Mutations in a nanobody modeled against a DUF2203 family protein

The nanobody covered a largely helical surface on a DUF2203 family protein from a Chloroflexota bacterium. The site also took in a loop and a short strand, and mixed hydrophobic side chains with polar and charged ones. All structures were computed, and every outcome is a prediction from a modeled interface rather than a measurement.

Target sequence: MREARLAAMPRHFSVEEANELLPELKVLLEQMLAARQRIVDGRKTWEPMMEKARGNGGGASGKQLFKDSDKIQVTLEQINEWGIIIKDVDTGLVDFPALRHGREVYLCWRLGEPHVEYWHEVDAGFAGRQPL

Starting nanobody sequence: QVQLQESGGGLVQAGGSLRLSCAASGTTPRFYLMGWYRQAPGKEREFVATIILFGIPFYADSVKGRFTISRDNAKNTVYLQMNSLKPEDTAVYYCAVRKRLSEPPAYWGQGTQVTVSS

Computed backbone of the complex, before any changes:
């Protein structure tokens, strides 16, 4: 079902298609950032566990580390399957591959922005983004 | 299937530096978790460093502050920058890949020898 909707064809987004994904994308990014933050906050607790990777049966903090790491991985895989490129996880910056006058560009969106309103050249990044 | 090719090992004097590389090839290695382990003669293989997604690194206490792990996602390559090397760092260094942090490594490299002379 997800696979059928996001088949492996070359993927270019219209602005409308990108905007339609934003509600779900926002939820995924927020959940992933929360998981990342829990990993950062608990770092001193589970770094010793990493040294004992053999036979780790997992205390509570070890299991939470695994859940949060797995959540990040699953979320990135889902976003990648949609054809969306994560550029900066800390700010929630993503690019949607698109066509502008027959040429590939990126539609640029950052978590907190209400809609996709910017684009940039493939090699330009956030600093080079321009209004649609 | 993931194939791992390590490089950068060698002989170096104490206090010196080496940079190890491990290139991963195969399907979807971008989302696999990569790390480094080492095995000194007569000892068990031990964790050195790993980097999970979004660049969060984890280090063994014995290498913190001296070693830096990094990953180039475009090249599917992980690096281990080893500074201030000590004779105790002498070992075969192995690159390893796991699909999830909760799982043991599924793929291992052949290893690269690092020898630190006093």
């Amino acid at each position: 079902m997800r696979e059928a909707r996001l088949a492996a064809m070359p993927r270019h987004f219209s602005v409308e298609e990108a905007n339609e994904l934003l509600p779900e994308l926002k939820v995924l990014l927020e959940q992933m950032l929360a998981a990342r933050q829990r990993i950062v906050d608990g770092r001193k607790t589970w770094e010793p566990m990493m040294e004992k990777a053999r036979g780790n049966g997992g205390g509570a903090s070890g299991k939470q580390l695994f859940k949060d790491s797995d959540k990040i991985q699953v979320t990135l895989e889902q976003i990648n399957e949609w054809g969306i490129i994560i550029k900066d996880v800390d700010t929630g910056l993503v690019d949607f591959p698109a066509l502008r006058h027959g040429r590939e560009v990126y539609l640029c969106w950052r978590l907190g922005e209400p809609h996709v309103e910017y684009w940039h050249e493939v090699d330009a990044g956030f600093a080079g983004r321009q209004p649609l | 299937q993931v194939q791992l090719q390590e490089s950068g090992g060698g002989l170096v004097q104490a206090g010196g530096s080496l940079r190890l590389s491990c290139a991963a090839s195969g399907t979807t290695p971008r989302f696999y978790l990569m790390g480094w382990y080492r095995q000194a003669p007569g000892k068990e293989r031990e964790f050195v460093a790993t980097i999970i997604l979004f660049g969060i690194p984890f280090y063994a206490d014995s290498v913190k502050g001296r070693f830096t792990i990094s990953r180039d996602n475009a090249k599917n390559t992980v690096y281990l920058q080893m500074n201030s090397l000590k004779p105790e760092d002498t070992a075969v260094y192995y690159c390893a890949v796991r699909k999830r942090l909760s799982e043991p490594p599924a793929y291992w490299g052949q290893g690269t020898q690092v020898t630190v002379s006093s």

Residues are numbered sequentially along each chain, not by an antibody scheme. Each step mutated the working design, meaning the best nanobody so far, and was compared with it.

The first step, L53N/K99R, was predicted to be beneficial and became the working design. In CDR2, L53 had rested against target I72, Q73 and L76. Asparagine stayed beside I72 and added hydrogen bonds to S69 and Q73, a plausible advantage in this partly polar spot. In CDR3, residue 99 exchanged a backbone hydrogen bond with target Q73 for a salt bridge with E77. Either mutation could have supplied the gain.

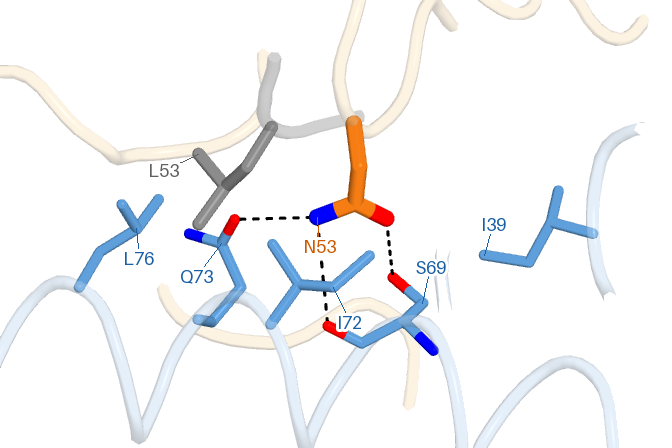
L53N beside target S69, I72 and Q73, with the old side chain gray, the new one orange and target residues blue. Throughout, dashed lines are the polar contacts of just the one model drawn; a bond that most other predictions lack is treated as absent in the text.

F54I/F58L/S102I was far inferior by the score. The CDR2 ring of F54 had reached target M32, R36, I72 and V89, whereas isoleucine met only R36. Nearby, L58 kept contact with target M50, while I102 in CDR3 replaced a hydrogen bond to D70 with packing against F66. The pose shifted, and lost coverage at position 54 was one possible cause of the decline.

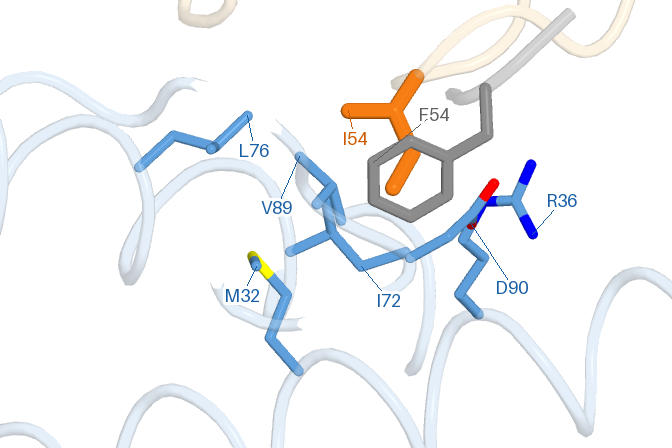
F54I with target M32, R36, I72 and V89.

For L33G/G55D, the predicted effect was strongly negative. Glycine removed the contact between CDR1 residue 33 and target Q73, and CDR2 residue 55 made no steady contact in either form. The nanobody's N53 also lost its hydrogen bonds to target S69, suggesting an indirect cost.

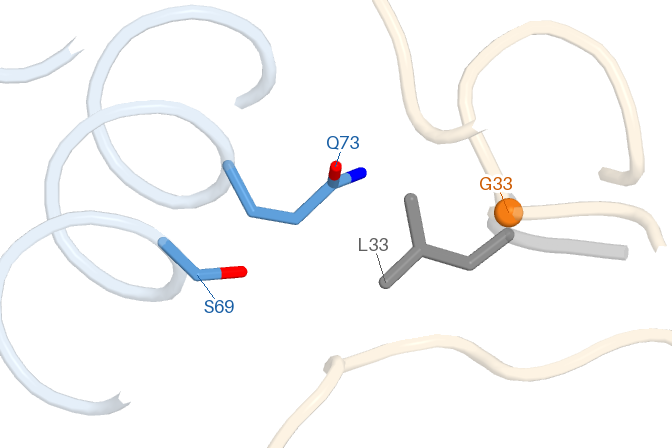
L33G near target S69 and Q73.

I56L/R99L was predicted to be highly deleterious. Leucine at CDR2 position 56 extended contact from target I39 to R36 and V40, but leucine at 99 could not pair with E77. The nanobody moved, and its F31 lost hold of target Q73 and N80, which may have outweighed the added packing.

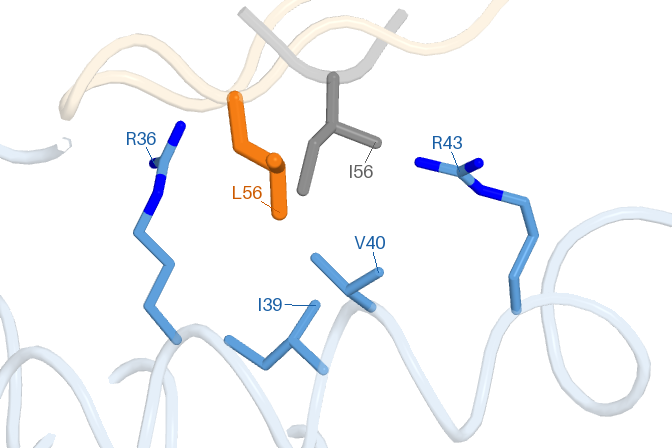
I56L with target R36, I39 and V40.

The next step, F31Y/P57V, was neutral by the score and was not kept. In CDR1, tyrosine preserved phenylalanine's contacts with target Q73, L76 and N80 and added E77. In CDR2, valine gave up proline's marginal approach to target R43 and E47. Small gains and losses apparently balanced.

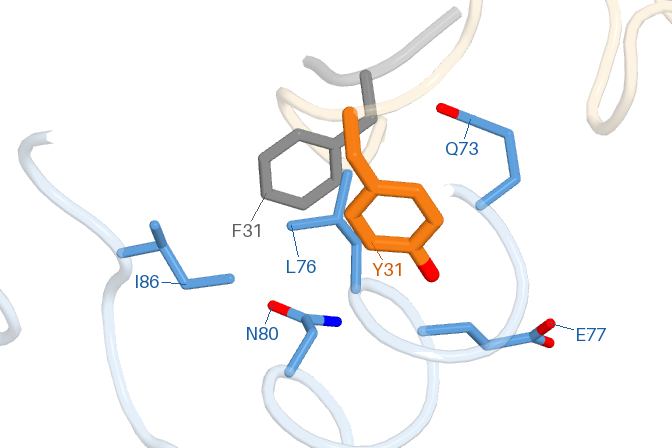
F31Y with target Q73, L76, E77 and N80.

N53Y/R99K had a negative predicted effect. Y53 retained the hydrogen bonds to target S69 and reached I39, but no longer bonded to Q73. K99 kept its positive charge yet lost the salt bridge with target E77. Either missing polar link could have mattered.

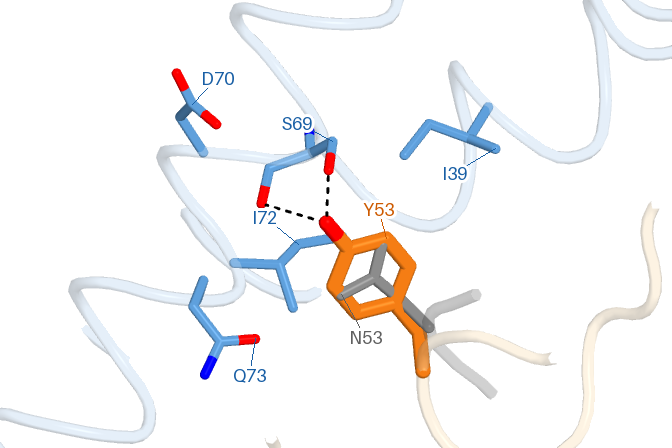
N53Y with target I39, S69, I72 and Q73.

N53H/Y59K also scored as inferior. Histidine did the converse of tyrosine, bonding to target Q73 but not S69. CDR2 residue 59 lost only a glancing contact with target E47. Together, these steps suggested that the small asparagine amide was well suited to bridging S69 and Q73.

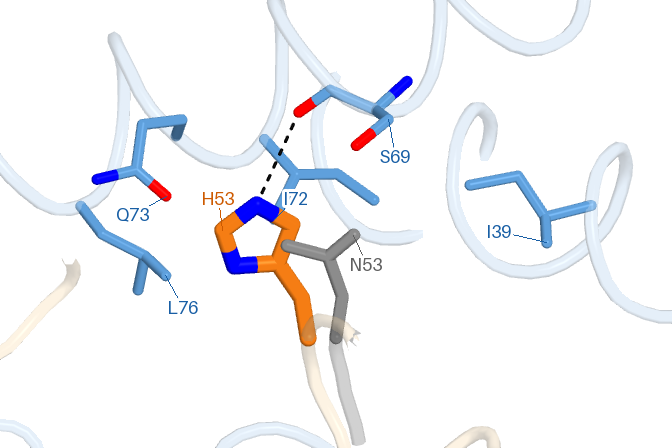
N53H with target S69, I72, Q73 and L76.

N53Y/R100S was predicted to be deleterious. This time Y53 contacted target R36, I39 and I72 and abandoned both S69 and Q73. In CDR3, R100 had lain along target D70, Q73 and V74 and formed a salt bridge with E77. Serine, short and uncharged, only grazed S69 and D70, probably leaving this acidic stretch poorly matched.

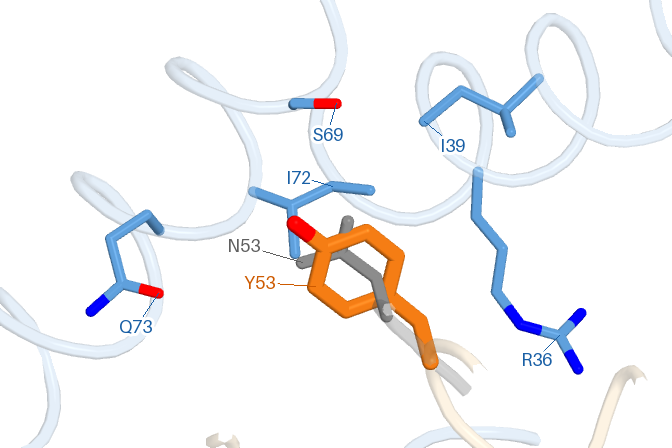
N53Y with target R36, I39, S69 and Q73.

With F54L/I56N, the predicted effect was negative. L54 held target R36, I72 and V89 but fell short of M32. N56 lost the packing against target I39 and merely skirted the neighboring residues. Both mutations reduced nonpolar contact, a likely reason for the result.

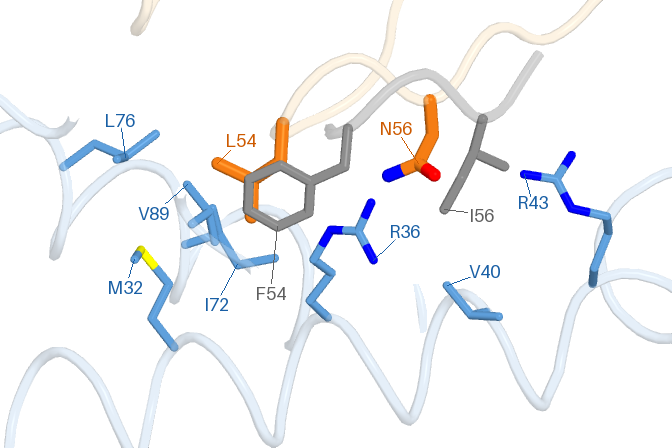
F54L/I56N with target M32, R36, V40, I72 and V89.

P29F/G55D/F58G was superior by the score and was carried forward. Neither CDR1 residue 29 nor residue 55 made steady contact before or after. G58 surrendered the ring that had lain against target E47 and M50, but nanobody T50 now met W46 and M50, and I52 met W46. Removing the ring may have let these neighbors settle closer, although no mutation was tested alone. G55D had earlier been part of an inferior design, so its setting seemed to matter.

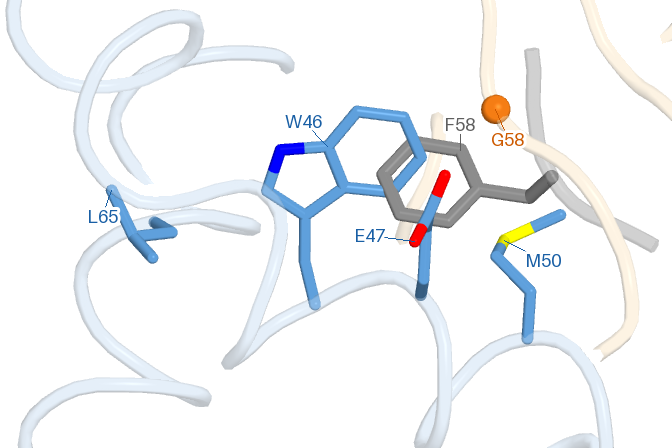
F58G near target W46, E47 and M50.

I52V/I56P was predicted to be severely deleterious. In CDR2, I52 had touched target W46, and I56 by now covered R36, I39 and V40. The mutant could not be placed reliably on the target, so its contacts were unknown. Shortening one side chain and constraining the backbone with proline may have disrupted the loop.

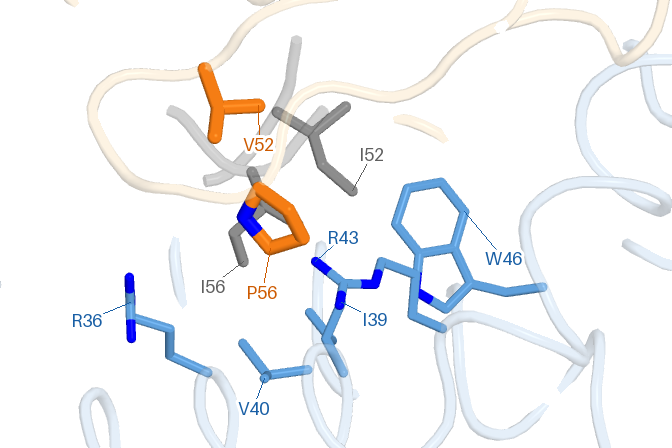
I52V/I56P with target R36, I39, V40 and W46.

The predicted effect of T50S/I56D was strongly negative. Without threonine's methyl group, CDR2 residue 50 lost target W46 and hardly reached M50. D56 formed salt bridges with target R36 and R43 but left I39 and V40. The new charge pairs apparently did not compensate for the lost hydrophobic packing.

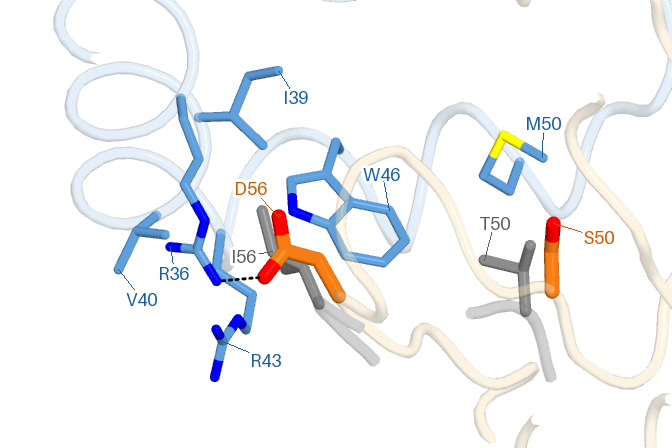
T50S/I56D with target R36, I39, V40, R43, W46 and M50.

L33S/I56V was predicted to be neutral, and the working design stood. S33 lost contact with target Q73 and the pose shifted, but V56 covered R36, I39 and V40 as isoleucine had. A smaller branched, nonpolar side chain thus appeared adequate at 56.

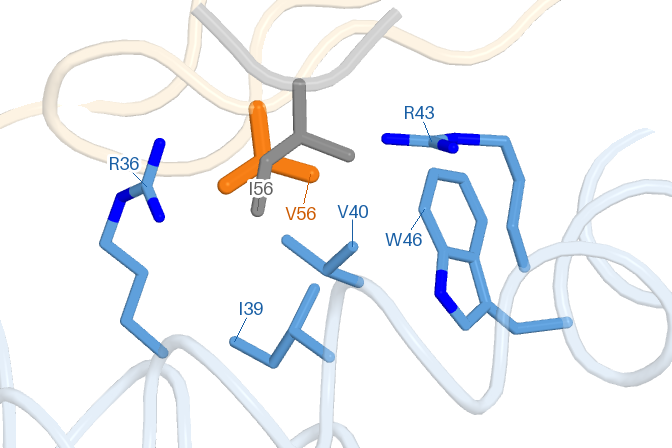
I56V with target R36, I39 and V40.

R30Q/L33G had a positive predicted effect and was retained. In CDR1, residue 30 lost its hydrogen bond to the backbone of target I86, and G33 again gave up Q73. The nanobody repositioned, bringing its F31 against target E77 and I86. The mutated residues' own contacts did not explain the gain, which may have come from the new pose. Like G55D, L33G had fared differently in another setting.

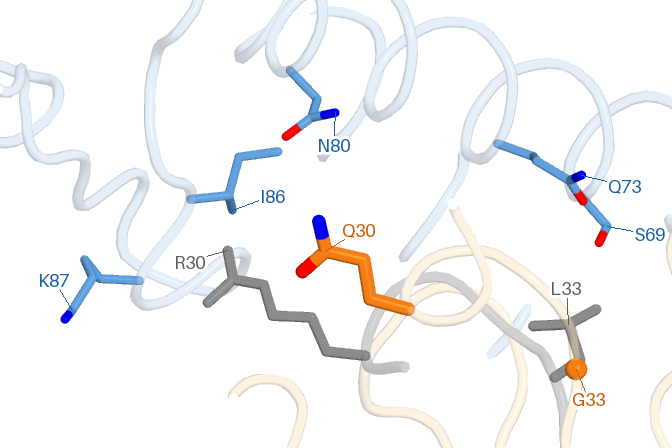
R30Q/L33G near target Q73, N80 and I86.

F31Y/S102R was predicted to be beneficial and became the working design. Y31 stayed against target L76, N80 and I86 and added hydrogen bonds to Q73 and the I86 backbone, the latter plausibly through its hydroxyl. R102 kept serine's contact with target F66 and gained a salt bridge with D70. Nanobody F29 also came to lie against target L76, E77 and N80. Since F31Y had earlier been part of a neutral step, its own share was uncertain.

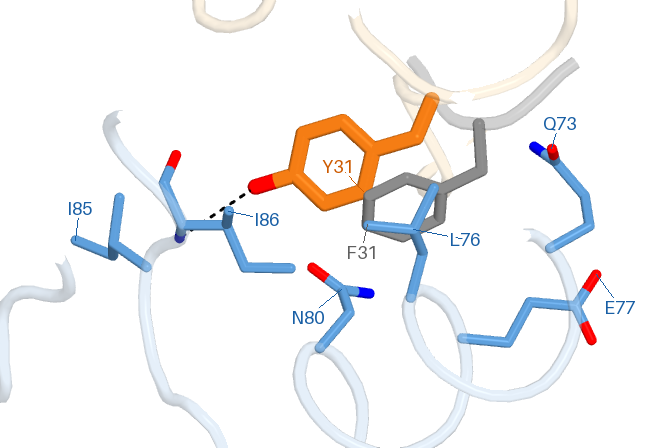
F31Y with target Q73, L76, N80 and I86.

N53Y/R102S proved far inferior by the score. Y53 bonded to target S69 and R36 but again missed Q73. S102 stayed on target F66 but offered D70 a hydrogen bond in place of the salt bridge. Nanobody F29 also lost its contacts, so the cost was probably spread over several loops.

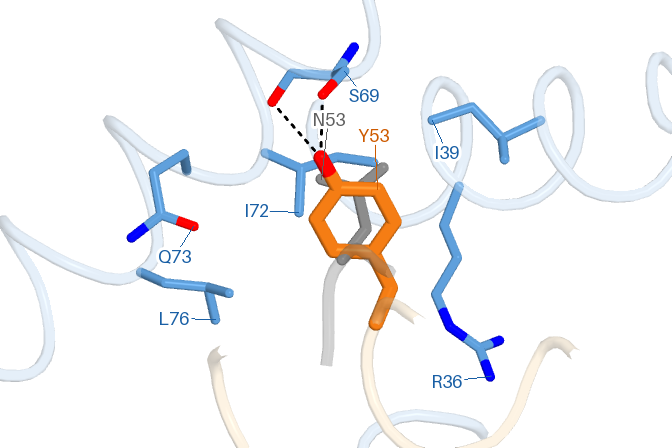
N53Y with target R36, I39, S69 and Q73.

F29N/P105W was predicted to be strongly deleterious. N29 lost the ring's contacts with target L76, E77 and N80. In CDR3, P105 had sat against target A53, whereas the bulky tryptophan only brushed M50 and G55. The pose shifted and nanobody Y31 left target Q73, N80 and I86, suggesting that one or both original residues helped seat the binder.

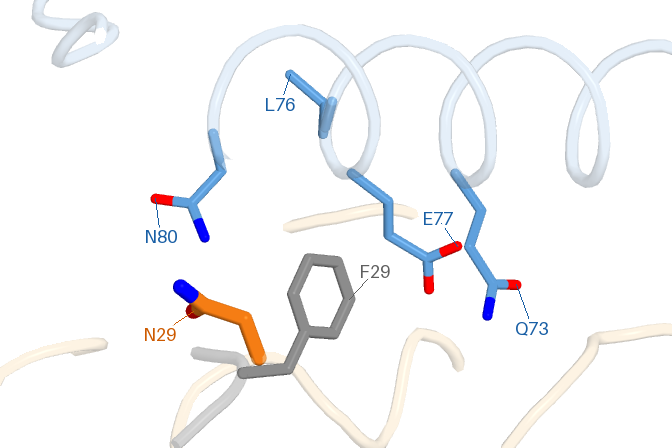
F29N with target L76, E77 and N80.

The best design overall was the one produced by F31Y/S102R. It carried P29F/R30Q/F31Y/L33G/L53N/G55D/F58G/K99R/S102R, had a confidently modeled interface, and was far superior to the starting nanobody by the score.

Final nanobody sequence: QVQLQESGGGLVQAGGSLRLSCAASGTTFQYYGMGWYRQAPGKEREFVATIINFDIPGYADSVKGRFTISRDNAKNTVYLQMNSLKPEDTAVYYCAVRRRLREPPAYWGQGTQVTVSS

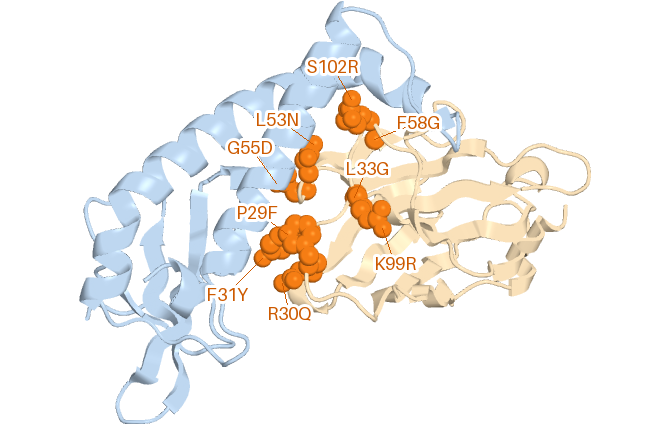
The final complex, with the target pale blue, the nanobody pale orange and side chains that differ from the start as orange spheres.

Taken together, the predictions favored aromatic residues at nanobody positions 29 and 31 over target L76 and N80, with Y31 also bonding to the I86 backbone. In CDR2, they favored asparagine at 53 to bridge target S69 and Q73, and phenylalanine at 54, which finally lay against L76, I86, K87 and V89. Isoleucine or valine at 56 suited target I39 and V40, while nanobody T50 and I52 covered target W46, with glycine at 58 possibly making room. In CDR3, arginines at 100 and 102 matched the acidic target pair D70 and E77, and L101, never varied, rested against W46, M50, F66 and S69.

The predictions disfavored designs with bulky rings at 53, smaller side chains at 54, polar residues or proline at 56, serine at 100, or tryptophan at 105. Because every step combined mutations, these preferences remained inferences, and those at positions 33 and 55 appeared to depend on the rest of the design.